# A minibinder interface on a YciI family protein

The starting design is a 77-residue minibinder that lays two helices and a small sheet against a YciI family protein from Brucellaceae, possibly represented here by a single domain. Structures are predicted, and every binding outcome is computed from their interfaces rather than measured.

Target sequence: MIAFRFAVSDPRRTRARAQLHDAHKKHIADAPFEVLMSGPAFQEGSDATTAALLIANVATLAELDSFNLTDPYVKSGVYIKTWILEWKNSEILRII

Starting binder sequence: MKKLTKKQEKRLKKVLSEALLKILEQIAEQDENATVEFDDDGLYLVVDGKRFNLNEFIKNLQKFYLAILKKREEEEQ

In silico complex, binder last:
């Protein structure tokens, strides 16, 4: 199934974000599933990364939940809110 | 298909924007402090009074989708 993790960053934790950036990137690279896309979103009026999207092909939503809970950014509080959602649009999923 | 026309690219962007809108609406259903805005300026998620512009996500999704289509065309040759 195709699933999303949408994450909102705490803009006050820029030092922690910078310190953990390599660990965060390694966590994504070591995912036990195929990561199709990951990338930032920016808050209007901010030059810092304040949100992120991860799209993955997973066997279950629980697999993505476990990955999210062990993300260095989630554990450290760099990500203050995350959502795990299934992409159910069949037209787009057939292409992916 | 090596290159989409501008019309086809605009249609793809619209389809992807509408699909992402449905995902954001699920976020808004799960979180009382989250709302979705979709207007002529773009698609936004508003969380705790902070407005996040999703237009760059849509551009990245479009690029990802075009890359998949290009790869499939190359494999057919």

Binder helix 1 runs across target Phe4, Phe6, Trp83, Leu85 and Trp87 and reaches Ile92. Helix 2 covers target Leu36, Met37, Ala41 and Leu53. Between the helices in sequence, binder strands 2 and 3 meet the target's sheet and its Gln43–Glu44 loop, while binder Asp31 and Asp48 pair with target Lys81.

Mutations are always in the binder. Each variant is made from and compared with the reference, the best design up to that point, which is initially the starting design.

## The helices on the target's sheet

With Ala19Asn and Phe57Tyr together, predicted binding is reduced. In the reference, Ala19 of helix 1 rests against target Trp87, and Phe57 of helix 2 lies on target Ala41 and Leu53. The variant cannot be placed with confidence. Both mutations bring polar groups into nonpolar contacts, a plausible cost, but their effects cannot be separated.

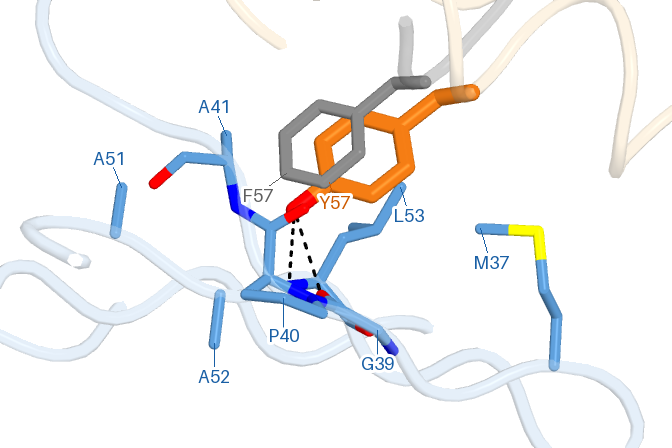
Phe57Tyr near target Met37, Ala41 and Leu53, with the old side chain in gray, the new one in orange and target residues in blue. Throughout, dashed lines are the polar contacts of just the one model drawn; the discussion ignores those that don't recur across predictions.

Ala19Thr and Phe57Met, at the same positions, leave predicted binding essentially unchanged. Thr19 stays against target Trp87, while Met57 keeps target Leu53 and exchanges Ala41 for Phe6, Ala51 and Ala52. A flexible hydrophobic chain can apparently stand in for the ring, at least alongside Thr19. The pair is not carried forward.

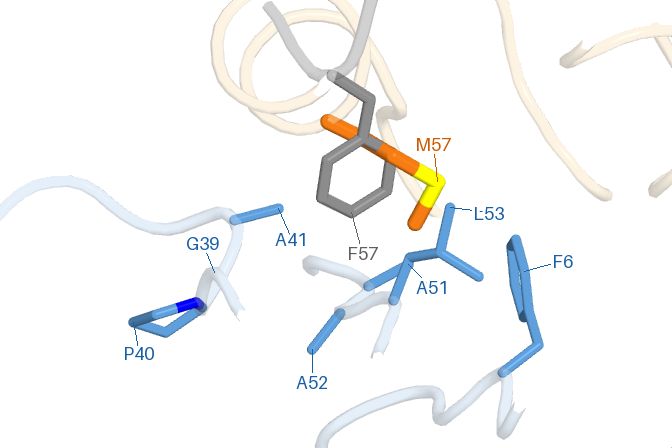
Phe57Met with target Phe6, Ala41, Ala51, Ala52 and Leu53.

## Strand 3 and the surrounding contacts

Lys50Tyr, in strand 3, is predicted to impair binding. Lysine lies along target Gln43, whereas tyrosine touches target Pro11 instead. The ring finds a partner, but a flexible polar chain seems better suited to this loop.

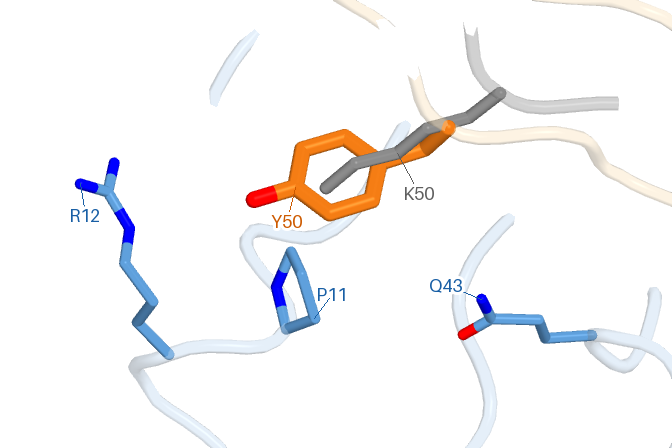
Lys50Tyr with target Pro11, Arg12 and Gln43.

Leu61Ser, in helix 2, is computed to be unfavorable. Leucine meets target Met37, while serine makes no consistent contact, and nearby binder Phe64 trades target Leu36 for Ile55. Serine is probably too short and polar to cover this hydrophobic surface.

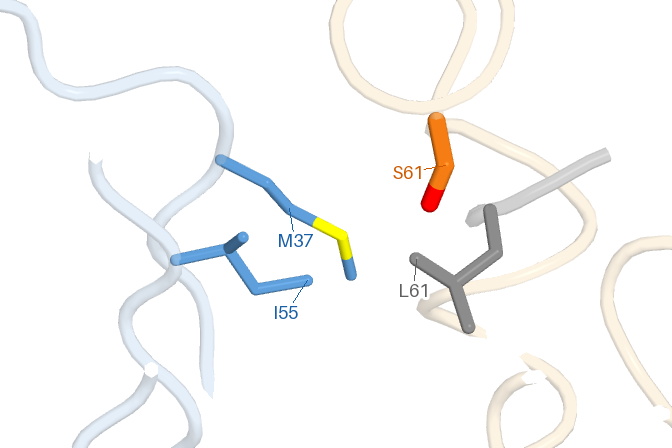
Leu61Ser with target Met37 and Ile55.

The combination of Leu16Gln, Ile68Leu and Arg72Lys is predicted to be harmful. Of the original residues, only Leu16 in helix 1 has a stable partner, target Ile92; the other two lie in helix 2. No reliable binding mode emerges for the variant. Making the Ile92 contact polar is a reasonable suspect, although this combination cannot establish the cause.

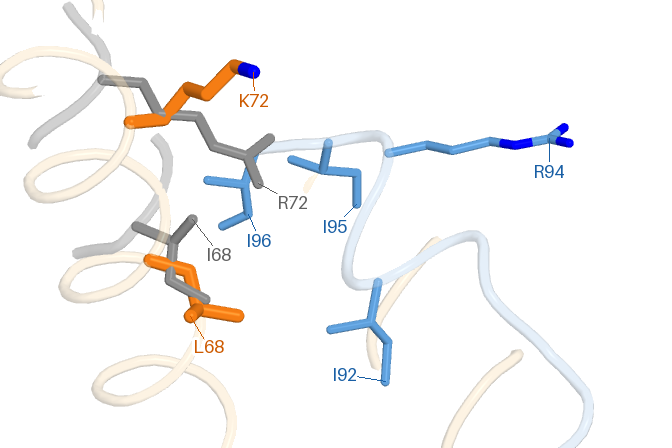
Arg72Lys and Ile68Leu near target Ile92, Arg94, Ile95 and Ile96.

Asp48Glu, in the loop joining strands 2 and 3, is predicted to be harmless but offers no clear gain. Either acid forms a salt bridge with target Lys81, suggesting that the site accommodates an extra methylene when the charge is preserved. The reference keeps Asp48.

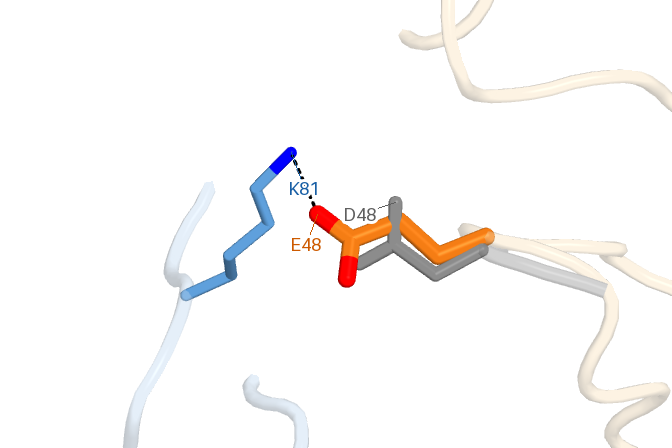
Asp48Glu with target Lys81.

When Asp31Ser, Phe52Ile and Ile68Thr are combined, predicted binding is reduced. Loop residue Asp31 normally pairs with target Lys81 and touches Trp83, and Phe52 of strand 3 nestles among target Val8, Gln43, Thr50 and Ala51. Ile68 has no regular partner. The variant's placement is uncertain, so loss of the charge, the ring or both is only a possible explanation.

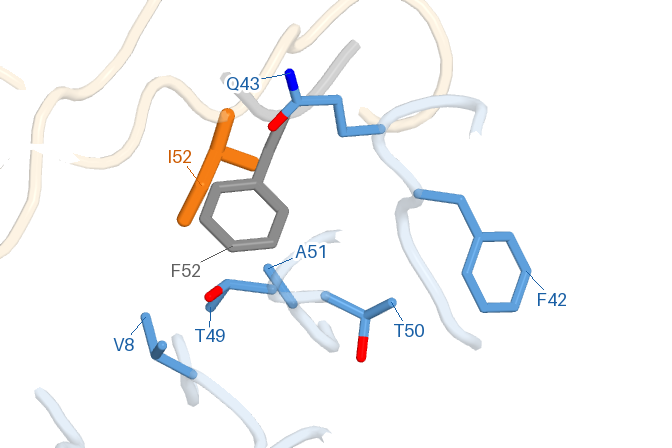
Phe52Ile with target Val8, Gln43, Thr50 and Ala51.

Arg51Asn, in strand 3, is also computed to be unfavorable. Arginine holds target Glu44 through both a salt bridge and a hydrogen bond between backbones. With asparagine, the complex is no longer modelled confidently. A short neutral amide cannot replace the ion pair, which may help hold this strand in position.

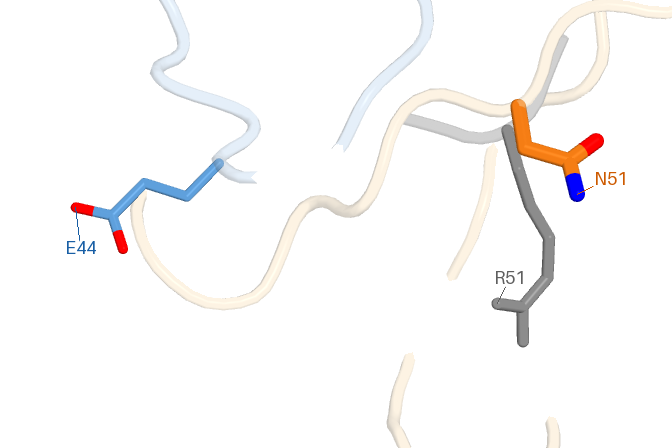
Arg51Asn with target Glu44.

Leu54Ile, Phe64Tyr and Tyr65Phe, all in helix 2, are together predicted to impair binding. Residue 54 switches from target Phe6 to Phe42. Tyr64 leaves target Leu36, keeps Met37, reaches Gly39, Leu53 and Ile55, and hydrogen-bonds to the Pro40 backbone. Phe65 engages target Ile55, Trp87, Ile92 and Ile96, where tyrosine only grazed Ile92 and Ile95. The binder also shifts, and its Leu61 loses target Met37. The new contacts may therefore reflect a different, poorer fit.

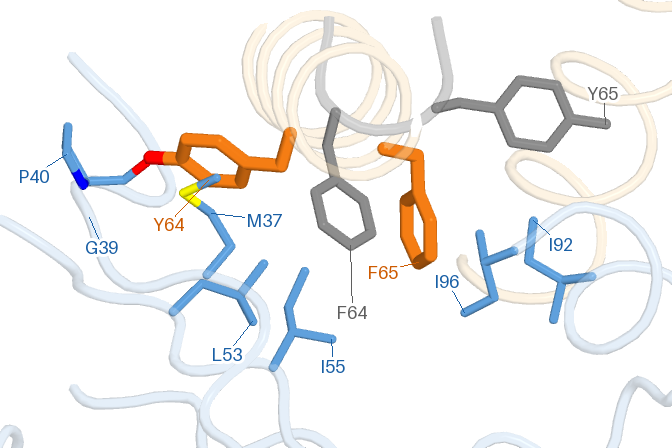
Tyr65Phe and Phe64Tyr with target Met37, Pro40, Ile55, Ile92 and Ile96.

Arg51Ser reduces predicted binding. Serine keeps neither the salt bridge nor the backbone hydrogen bond to target Glu44. Any residue here could in principle make that backbone bond, so its loss suggests that the arginine side chain steadies the strand pairing, consistent with the asparagine result.

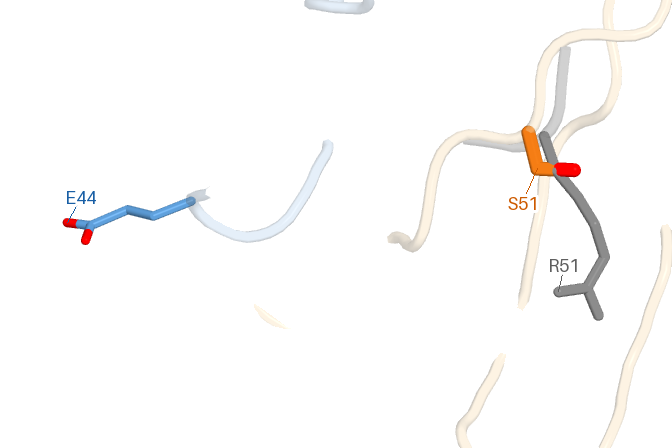
Arg51Ser with target Glu44.

## Strand 2 and the hydrophobic center

With Leu45Phe and Asn60Asp, predicted binding is improved. In strand 2, leucine touches target Phe6, and phenylalanine extends that contact to Trp83. Residue 60, in helix 2, stays against target Met37. Elsewhere, binder Leu24 gains target Phe4, binder Arg72 hydrogen-bonds to the target Ile96 backbone, and binder Leu54 loses target Phe6. Fuller coverage of the aromatic patch may contribute, but neither mutation is tested alone. This variant becomes the reference.

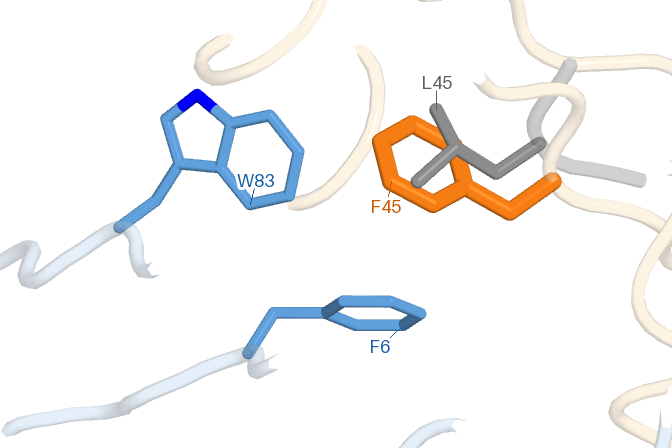
Leu45Phe with target Phe6 and Trp83.

Phe57Val, Asp60Trp and Tyr65Trp, in helix 2, together cause a large drop in predicted binding. In the current reference, Phe57 spans target Met37, Gly39, Leu53 and Ile55, Asp60 touches Met37, and Tyr65 touches Ile95. The variant has no dependable placement. Valine could leave a cavity and the tryptophans could crowd the interface, but the individual effects are unresolved.

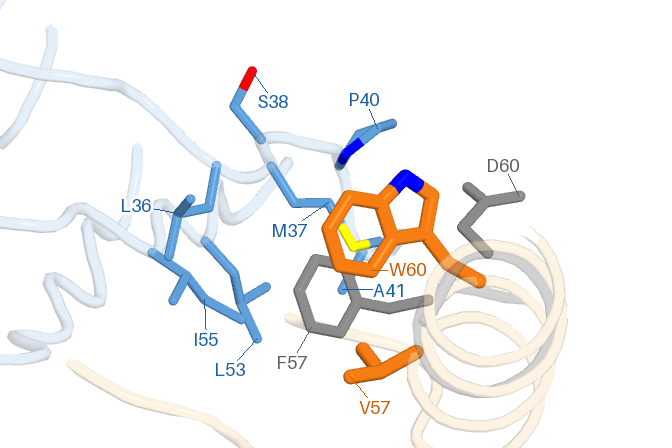
Phe57Val and Asp60Trp, with the variant laid onto the earlier design's pose, near target Leu36, Met37, Leu53 and Ile55.

Phe45Met is predicted to be helpful. Methionine retains target Phe6 but gives up the ring's contact with Trp83, so the contacts alone do not explain the gain. An unbranched, flexible chain may fit this space with less strain. The variant becomes the reference, carrying Met45 and Asp60.

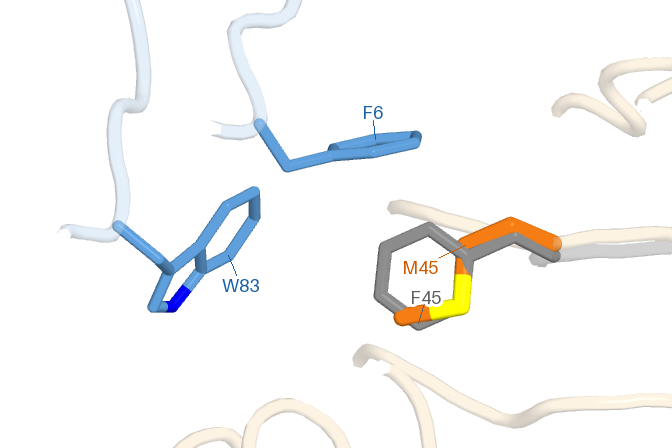
Phe45Met with target Phe6 and Trp83.

Phe52Thr with Phe64Tyr is computed to be unfavorable. Threonine keeps target Ala41 and Ala51 and hydrogen-bonds to Thr50, but loses the ring's contacts with Val8, Gln43 and Thr49. Neighboring binder Lys50 also lets go of target Gln43 and Thr49. Tyr64 retains target Leu36 and Met37 but not Ile96. A hydrogen bond may be poor compensation for an underfilled pocket, although Tyr64 could share the cost.

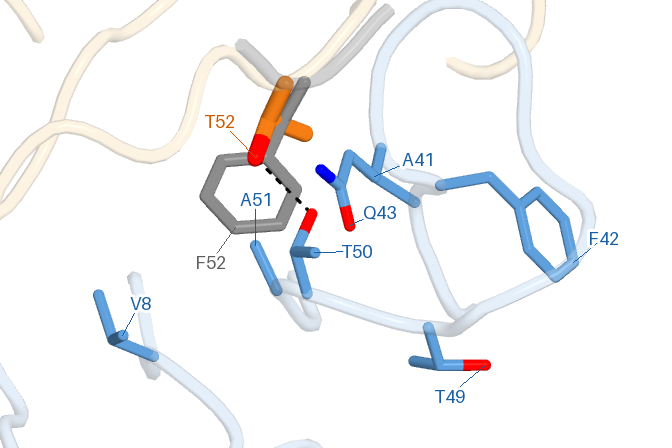
Phe52Thr with target Val8, Ala41, Gln43, Thr49, Thr50 and Ala51.

## The helices at the target's C-terminus and sheet

Val15Arg, Gln30Leu and Arg72Lys are jointly predicted to improve binding. In helix 1, residue 15 exchanges a nonpolar contact with target Ile92 for a salt bridge with Glu91, while residue 30 remains marginal, only brushing target Leu85. Lys72 stays against target Ile95 without arginine's hydrogen bonds to the Ile95 and Ile96 backbones, and binder Ile68 gains target Ile95. The new ion pair is an appealing explanation, but it is not isolated. All three mutations enter the reference.

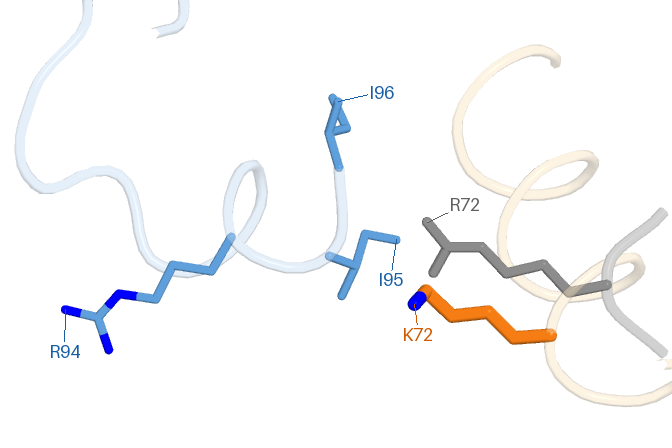
Arg72Lys with target Arg94, Ile95 and Ile96.

With Tyr44Phe and Phe57Gln, predicted binding is reduced. Residue 44, in strand 2, lies against target Glu44 with or without its hydroxyl. Gln57 hydrogen-bonds to the target Pro40 backbone and touches Ala41 and Leu53, but abandons Met37, Gly39 and Ile55. Binder Phe52, Leu54 and Phe64 lose contacts too, pointing toward position 57 as the likelier source.

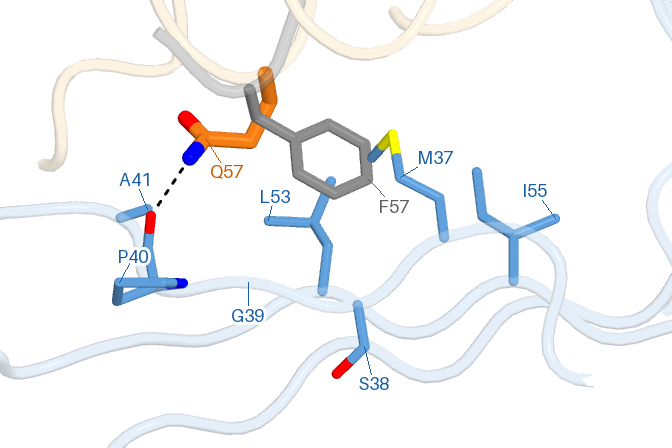
Phe57Gln with target Met37, Gly39, Pro40, Ala41, Leu53 and Ile55.

Tyr44Phe and Phe57Gln combined with Ile68Leu are likewise predicted to be harmful. Phe44 and Gln57 make the same contacts as in the preceding variant. Leu68 keeps target Ile95 but loses Ile96, and evidently does not compensate for the other mutations.

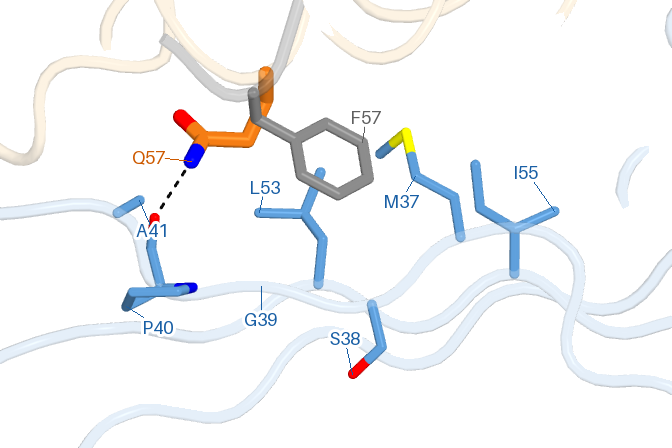
Phe57Gln beside target Met37, Pro40, Ala41, Leu53 and Ile55.

Ile68Leu alone leaves predicted binding about the same. Both isomers contact target Ile95 and Ile96, so the exact branching of this hydrophobic side chain appears to matter little. The reference retains Ile68.

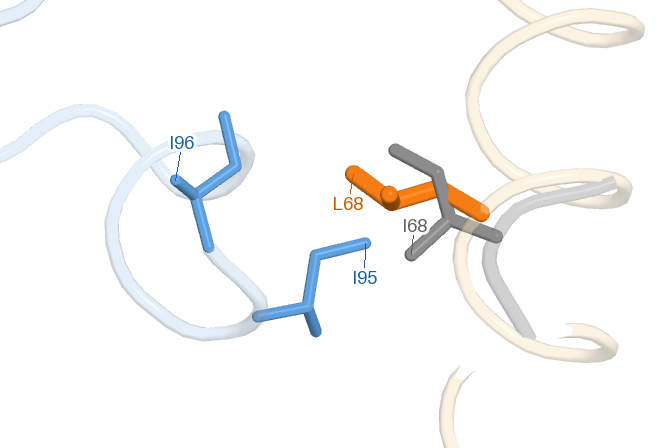
Ile68Leu with target Ile95 and Ile96.

Phe57Gln alone is predicted to impair binding, and so suffices to account for the direction of both combined results. Glutamine again gains the target Pro40 hydrogen bond while losing Met37, Gly39 and Ile55. Binder Phe52, Leu54 and Phe64 part from target Ala41, Leu53 and Met37, respectively. The ring seems both to cover a hydrophobic patch and to support its neighbors, which the polar amide does less well.

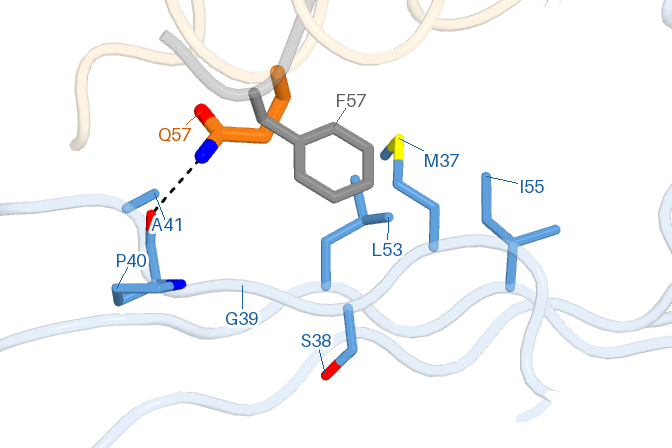
Phe57Gln among target Met37, Gly39, Pro40, Leu53 and Ile55.

## The complete interface

The best design overall carries Val15Arg, Gln30Leu, Leu45Met, Asn60Asp and Arg72Lys. Its predicted binding is greatly improved over the starting design, and its interface is modelled with confidence.

Final binder sequence: MKKLTKKQEKRLKKRLSEALLKILEQIAELDENATVEFDDDGLYMVVDGKRFNLNEFIKDLQKFYLAILKKKEEEEQ

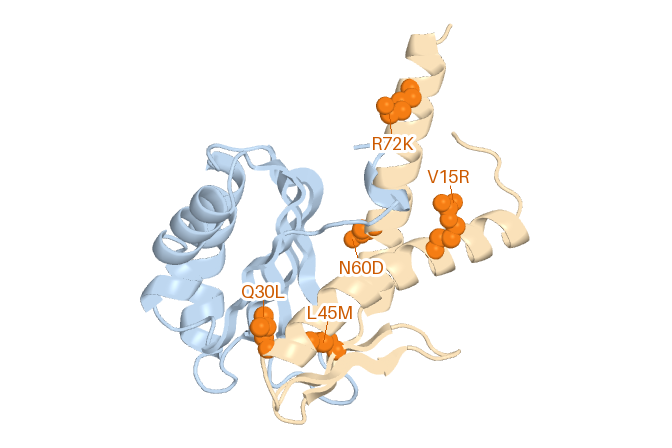
The whole final complex, with the target in pale blue, the binder in pale orange and side chains that differ from the start as orange spheres.

The predictions favor broad hydrophobic coverage of the target's sheet. Binder Leu20, Ile23, Leu24 and Ile27 cover the face formed by target Phe4, Phe6, Trp83, Leu85 and Trp87, although these binder positions are not varied. At binder position 45, against target Phe6, methionine is preferred to phenylalanine. Position 57 suits a sizable nonpolar residue over target Met37, Leu53 and Ile55: phenylalanine, or possibly methionine. Position 61 favors leucine over serine. Phenylalanines at 52 and 64 are best retained, on the weaker evidence of combined mutations. Toward the target's C-terminus, binder Leu16 covers target Ile92, and either isoleucine or leucine at 68 serves against target Ile95 and Ile96.

Around this center, the predictions favor complementary charges: binder Arg51 for target Glu44, Asp31 and either acid at 48 for target Lys81, and probably Arg15 for target Glu91. Binder position 50 prefers lysine to tyrosine beside target Gln43.

The changes to avoid are short neutral residues at 51, polar replacements at 57 or 61, and combinations that shrink the central rings or add tryptophans to helix 2. On this target, a new hydrogen bond is not predicted to repay the loss of well-fitted hydrophobic contact.